# Antibody Fv designs against a HicA family toxin

The target was a bacterial type II toxin-antitoxin system HicA family toxin.

Target sequence: MNTERLLRKIKQGNVNNVALADLHRLLVGLGFDLARVRGSHHVYSHLECREIVNVQEVGGQAKPYQVRQIAHLIDRYNLELEA

Starting Fv, numbered sequentially along each chain: VH: EVQLQESGPSLVKPSQTLSLTCSVTGDTRGVLAWSWIRKFPGNKLEYMGYIDYLDLIIYHPSLKSRISITRDTSKNQYYLQLNSVTTEDTATYYCASDQGVVWGAGTTVTVSS VL: DIVLTQSPATLSVTPGDSVSLSCRASQSVKGRLHWYQQKSHESPRLLIKYASELESGIPSRFSGSGSGTDFTLSINSVETEDFGMYFCQQSYRLHQTFGGGTKLEIK

The two are predicted to dock like this:
Amino acid sequence: MNTERLLRKIKQGNVNNVALADLHRLLVGLGFDLARVRGSHHVYSHLECREIVNVQEVGGQAKPYQVRQIAHLIDRYNLELEA
Amino acid sequence: EVQLQESGPSLVKPSQTLSLTCSVTGDTRGVLAWSWIRKFPGNKLEYMGYIDYLDLIIYHPSLKSRISITRDTSKNQYYLQLNSVTTEDTATYYCASDQGVVWGAGTTVTVSS
Amino acid sequence: DIVLTQSPATLSVTPGDSVSLSCRASQSVKGRLHWYQQKSHESPRLLIKYASELESGIPSRFSGSGSGTDFTLSINSVETEDFGMYFCQQSYRLHQTFGGGTKLEIK
């Protein structure tokens, strides 16, 4: 899915059926760094965010509650895609 | 510790495709991204692009029409292809891991008739 | 593209001097600015990441500071092994860029 389309989708509260690869592209585009991977857990950090973001992969998809947490962080910190 | 080594031709003719391999050995656990960087005569560095653990690929915009970065995880090898080379592509080419934490030794490529 | 301007282009010093190298970005890179050293016939070596974080194994005489558009690499008491090229690099934009470099040479 296109990164801009995914961003709109999750900000509208539509957090189901998000492929890990698509979410990873979105997070990197928002300035997150993938700091480490432990099993299915992908840990991201962002210089402007206090929170550490964990994304667990299940069947190639991200868990909806973690996508919802990400959507809240995007709004809270006013994160924007890099031009 | 991880080690990187570039390999490929040292001389390429104009209009041909430059193909390089980055071979990665040692403890590769925790390595999440691999980059290609080149240094031109005159000590100018250019970040060409990268590929990461989840196959996100980012290219420098000036190279986007000519560059390809791929990998073979079973061999721990990372590949650079640069099409339609000119003498301006003469440089030392490096691969690096984890956004520059570990670098290969570099390989010098001359583009000349 | 974000242009990184390094100054001075060349800095001539005597071992034992303390020095500062400047990197100025054409637009804010926040804290995503990194410093490399490259000696003759060697690959680049990461010194400082995220403006001020000293990379493991780098001597403590190296330090970095700054944010936004203005960044400084400082070397307290230059040693003979420190002569060479120094580059800044930004990773704020997906299309990463390097500065033009500063040559640190013996006076």

All structures and binding outcomes here were computational estimates, and none was measured.

## CDR-H2 and the target helix at H24

After heavy-chain L54I and light-chain G31R+R93S, predicted affinity was much lower. Heavy-chain L54 had rested against target L20 and H24, whereas isoleucine reached only H24, perhaps because it branches closer to the backbone. Heavy-chain L32 also lost target V37. New hydrogen bonds, from light-chain S93 to target E82 and heavy-chain Q99 to target D33, apparently did not compensate. The starting Fv remained the working design.

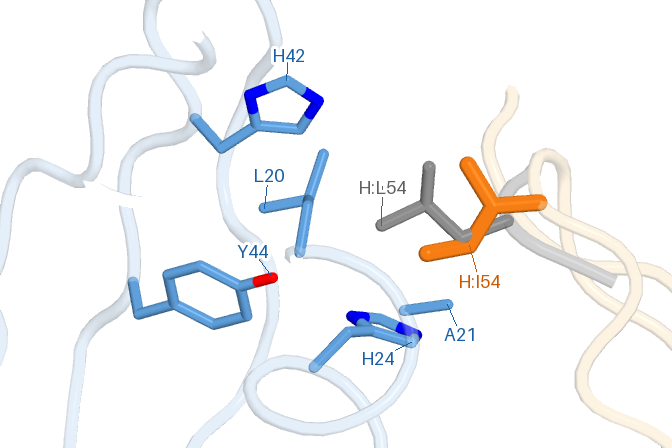
Heavy-chain L54I near target L20, H24 and H42, with the old side chain gray, the new one orange and target residues blue. Here and below, any dashes link polar atoms that lie close in one sampled model; the text follows the consensus of the predictions, so the two can differ.

The expected effect of heavy-chain L54F and light-chain G31F+Y92Q on affinity was about neutral. Phenylalanine at heavy-chain 54 kept target L20 and H24 and added A21, L34 and H42. Light-chain R32 gained a salt bridge to target E48, but light-chain K30 lost its own, and light-chain Y50 lost its hydrogen bond to target D33. Gains and losses may have cancelled, and the mutant was not kept.

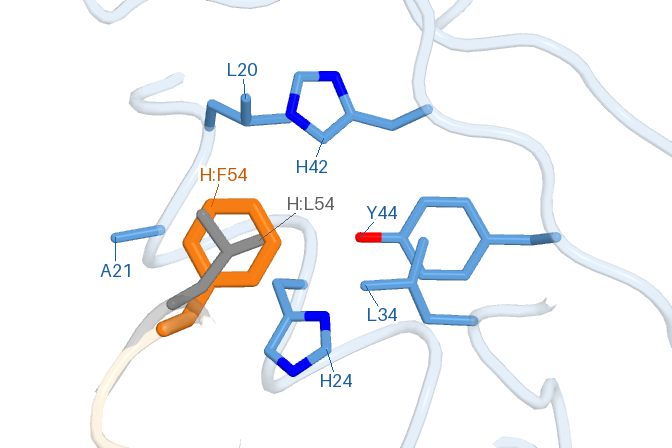
Heavy-chain L54F with target L20, A21, H24, L34 and H42.

The predicted outcome of heavy-chain L56F and light-chain K30R+R32S was a large loss of binding. No reliable binding geometry emerged, so only the old contacts offered clues. Heavy-chain L56 had lain against target H24, R25 and V28, where a ring might fit poorly, and serine could not replace the salt bridge from light-chain R32 to target D33.

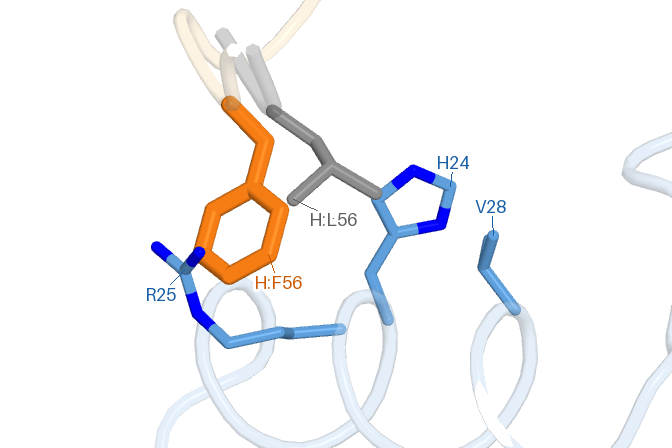
Heavy-chain L56F overlaid on the earlier pose, beside target H24, R25 and V28.

The mutant with heavy-chain D52E+L56I and light-chain L94D showed sharply reduced binding in the model. Its position on the target was uncertain. Lengthening heavy-chain D52 may have disturbed its hydrogen bond to target H24. Light-chain L94 had touched target V28 and E82, where aspartate would bring one negative charge close to another.

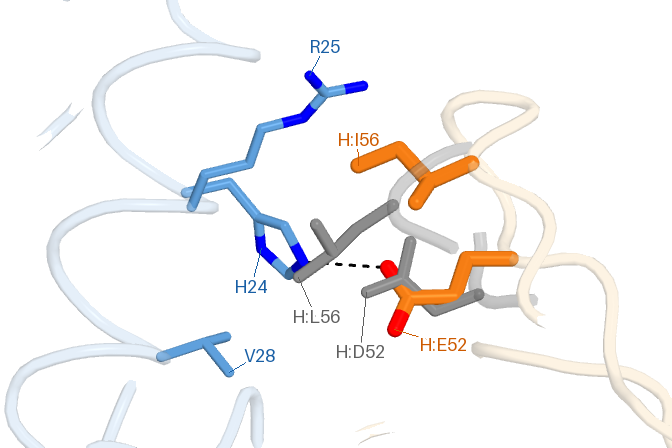
Heavy-chain D52E+L56I near target H24, R25 and V28.

Heavy-chain D52E+L54V with light-chain Y50F rendered the Fv far less potent at binding, by prediction. Again the complex could not be modelled with confidence. Besides altering two residues that met target H24, the mutations removed the hydroxyl through which light-chain Y50 presumably bonded to target D33.

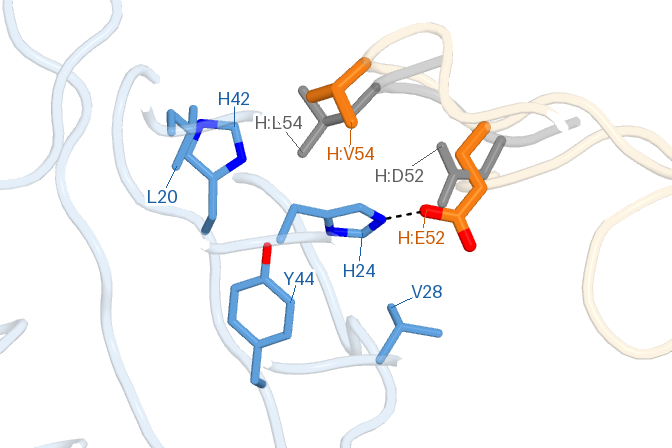
Heavy-chain D52E+L54V near target L20, H24 and V28.

Heavy-chain L54H+L56W with light-chain R93N was expected to weaken the complex greatly. There was no dependable structure to inspect. Both leucines on the target helix had become rings, one polar and one very bulky, which seemed a likelier cause than losing the faint contacts of light-chain R93.

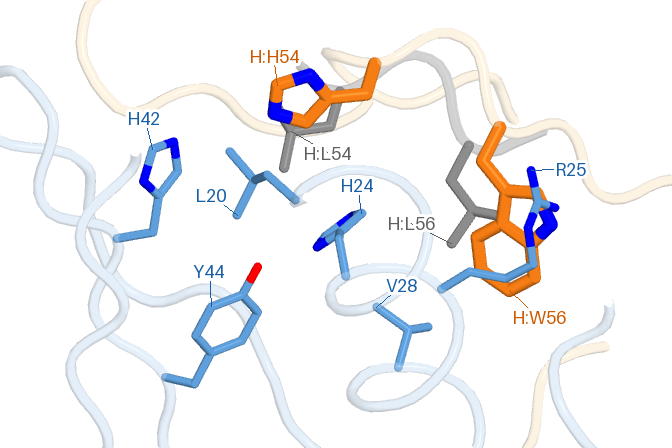
Heavy-chain L54H+L56W overlaid on the earlier pose, near target L20, H24, R25 and V28.

## Target E82 and the D33–V37 strand

After heavy-chain D52N and light-chain R93L+L94N, computed affinity fell steeply. The Fv found no well-defined placement. Asparagine removed the charge facing target H24 at heavy-chain 52 and the nonpolar surface facing target V28 at light-chain 94, and either might have mattered.

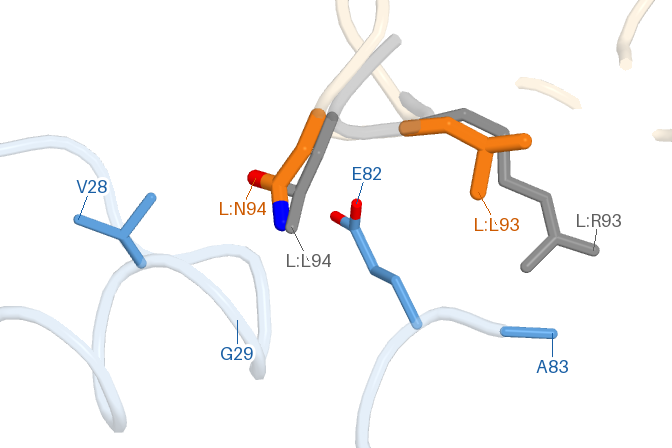
Light-chain R93L+L94N overlaid on the earlier pose, near target V28 and E82.

The predicted effect of heavy-chain L32D+L56D and light-chain Y50K was strongly detrimental. The modelled arrangement was unreliable. Heavy-chain L32 had covered target L34, R36 and V37, and heavy-chain L56 had reached target V28. Burying carboxylates on these partly nonpolar surfaces would probably be costly, even with target arginines nearby.

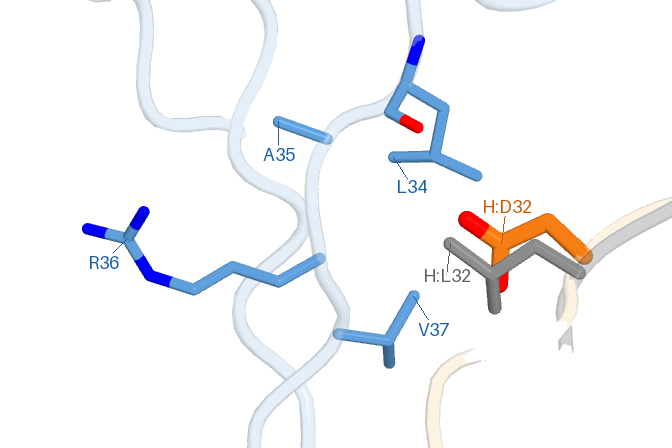
Heavy-chain L32D overlaid on the earlier pose, against target L34, A35, R36 and V37.

The computed outcome of heavy-chain Y53L+L54R and light-chain R93S was a severe loss of binding. No trustworthy complex was obtained. Heavy-chain Y53 had touched target V37, a contact that leucine could plausibly supply, whereas arginine at heavy-chain 54 put a charge where leucine had met target L20 and H24.

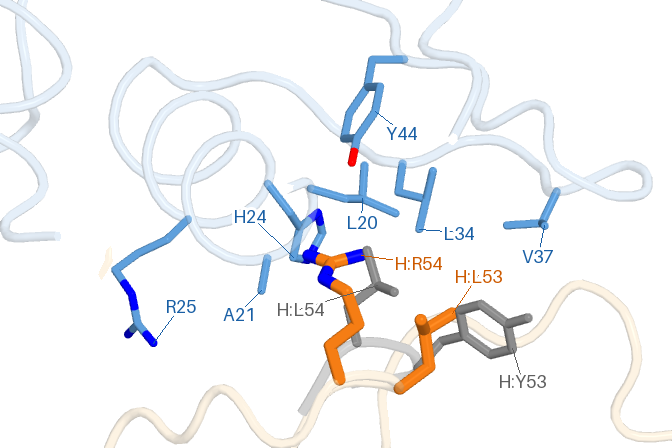
Heavy-chain Y53L+L54R overlaid on the earlier pose, near target L20, H24, L34 and V37.

## The light-chain loops and CDR-H1

The light-chain G31A+R32Y+Y92N mutant showed reduced predicted binding. Tyrosine at light-chain 32 still hydrogen-bonded to the backbone of target G31 and leaned on target L47, but the salt bridge to target D33 was gone. The other two positions kept only their glancing contacts, so the missing charge pair was the likeliest explanation.

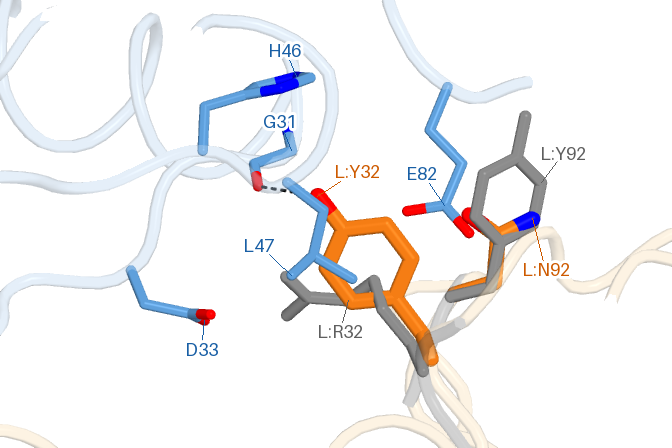
Light-chain R32Y+Y92N with target G31, D33, L47 and E82.

Heavy-chain G30S+A33R with light-chain Y92F made the Fv a more potent binder in the prediction. Neither heavy-chain position contacted the target consistently before or after, and light-chain F92 only brushed target E82, as tyrosine had. The contacts did not explain the gain, though an effect on loop shape was possible. This mutant became the working design.

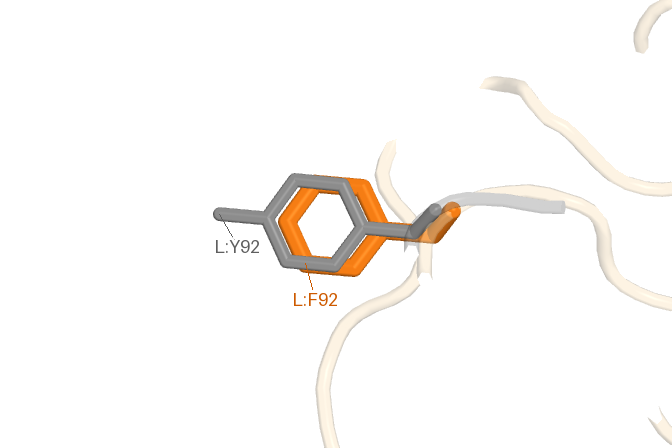
Light-chain Y92F, with no target residue close enough to be drawn.

Light-chain Y50H+F92H+L94H was expected to weaken the complex relative to the new working design. Light-chain H94 kept the backbone hydrogen bond to target E82, added a second bond to it and touched target V28, while position 92 remained marginal. Light-chain H50 lay against target L47 but lacked tyrosine's hydrogen bond to target D33, a loss that may have outweighed those additions. The mutations were dropped.

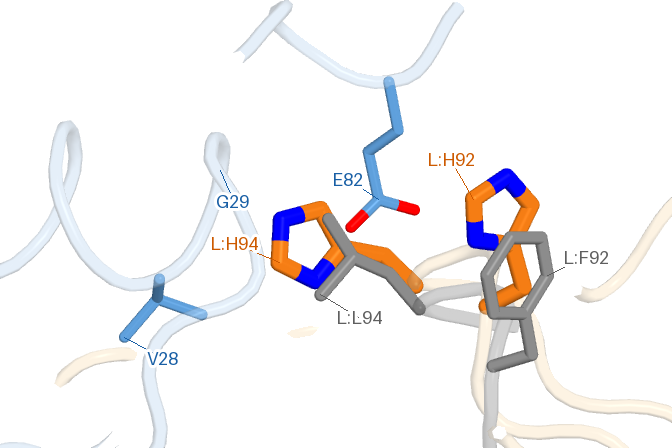
Light-chain F92H+L94H near target V28, G29 and E82.

## The heavy-chain face across helix and strand

After heavy-chain L54W+L56Q and light-chain L94W, modelled affinity was far lower. Heavy-chain W54 added target A21 and H42 to the leucine's contacts, while heavy-chain Q56 hydrogen-bonded to target H24 but lost R25. Light-chain W94 spread over target V28, G29 and E82, yet the backbone bond to E82 disappeared, as did light-chain R93's contact with it. The bulkier side chains may have pushed the loops out of place.

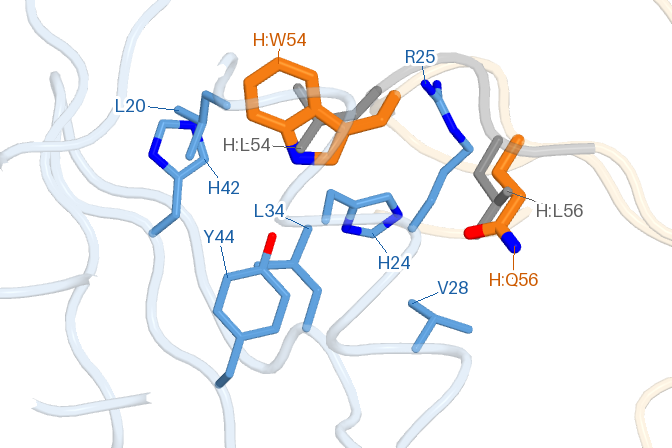
Heavy-chain L54W+L56Q with target L20, H24, R25, V28 and H42.

The predicted effect of heavy-chain T28V+Y53L and light-chain R93S was beneficial. Heavy-chain L53 kept target V37 and added L34, a good match of nonpolar side chains. Light-chain S93 hydrogen-bonded to target E82, which arginine had merely rested against, and heavy-chain V28 made no lasting contact. Nearby, heavy-chain L32 traded target R36 for A35, and heavy-chain L54 reached target H42.

No mutation could be credited alone, and all three entered the working design. Heavy-chain Y53L and light-chain R93S had fared badly alongside heavy-chain L54R, which now cast suspicion on that arginine, although the backgrounds differed.

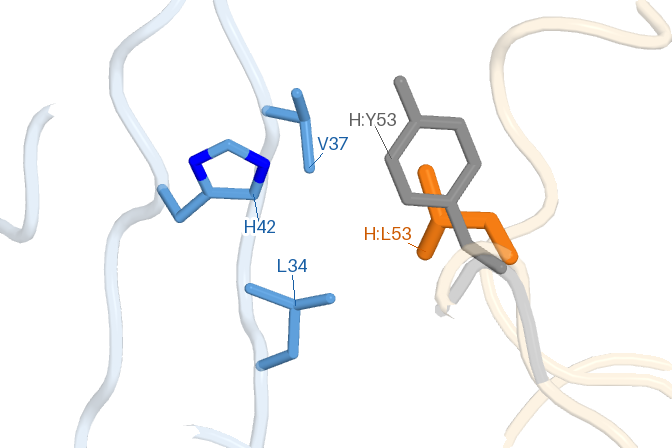
Heavy-chain Y53L beside target L34, V37 and H42.

The modelled outcome of heavy-chain L32V+L54S and light-chain Y50F was a large loss of binding. Heavy-chain V32 kept target L34 and exchanged A35 for R36, heavy-chain S54 lost target H42, and light-chain F50 retained target L47 without the hydrogen bond to D33. Thinner packing and the missing hydroxyl probably both contributed, and the working design stood.

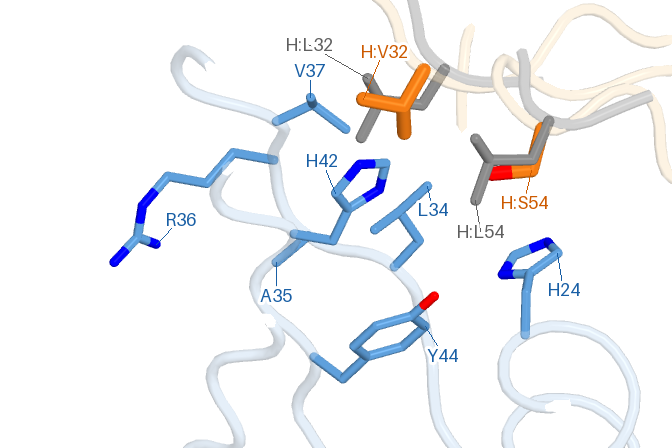
Heavy-chain L32V+L54S near target H24, L34, A35, R36 and H42.

## The full interface

The best design carried heavy-chain T28V+G30S+A33R+Y53L and light-chain Y92F+R93S. It was predicted to bind better than the starting Fv, with a confidently modelled interface.

Final sequence: VH: EVQLQESGPSLVKPSQTLSLTCSVTGDVRSVLRWSWIRKFPGNKLEYMGYIDLLDLIIYHPSLKSRISITRDTSKNQYYLQLNSVTTEDTATYYCASDQGVVWGAGTTVTVSS VL: DIVLTQSPATLSVTPGDSVSLSCRASQSVKGRLHWYQQKSHESPRLLIKYASELESGIPSRFSGSGSGTDFTLSINSVETEDFGMYFCQQSFSLHQTFGGGTKLEIK

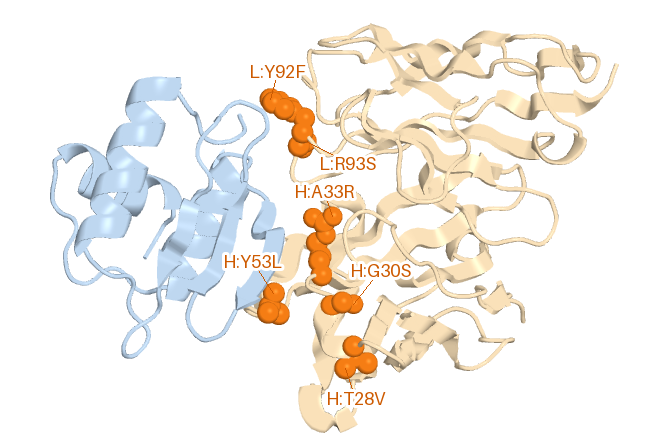
The whole final complex, with the target pale blue, the Fv pale orange and side chains that differ from the start as orange spheres.

## What the target wants from a binder

The predictions favored medium-sized nonpolar side chains on the heavy chain: L32 and L53 on the target strand at L34, A35 and V37, L54 at target H24 and H42, and L56 along target H24, R25 and V28. Heavy-chain D52 supplied a hydrogen bond to target H24. At heavy-chain 54, phenylalanine was the only replacement seen without a predicted loss.

On the light chain, they favored partners for the target's acidic residues: positive K30 for E48, positive R32 and the Y50 hydroxyl for D33, and S93 and the L94 backbone for E82.

The predictions argued against charged, polar or very bulky replacements for the interface leucines, against altering heavy-chain D52, and against giving up contacts with target D33. Extra contacts alone did not ensure better predicted binding. Because mutations always came in threes, these preferences remained inferences from combinations.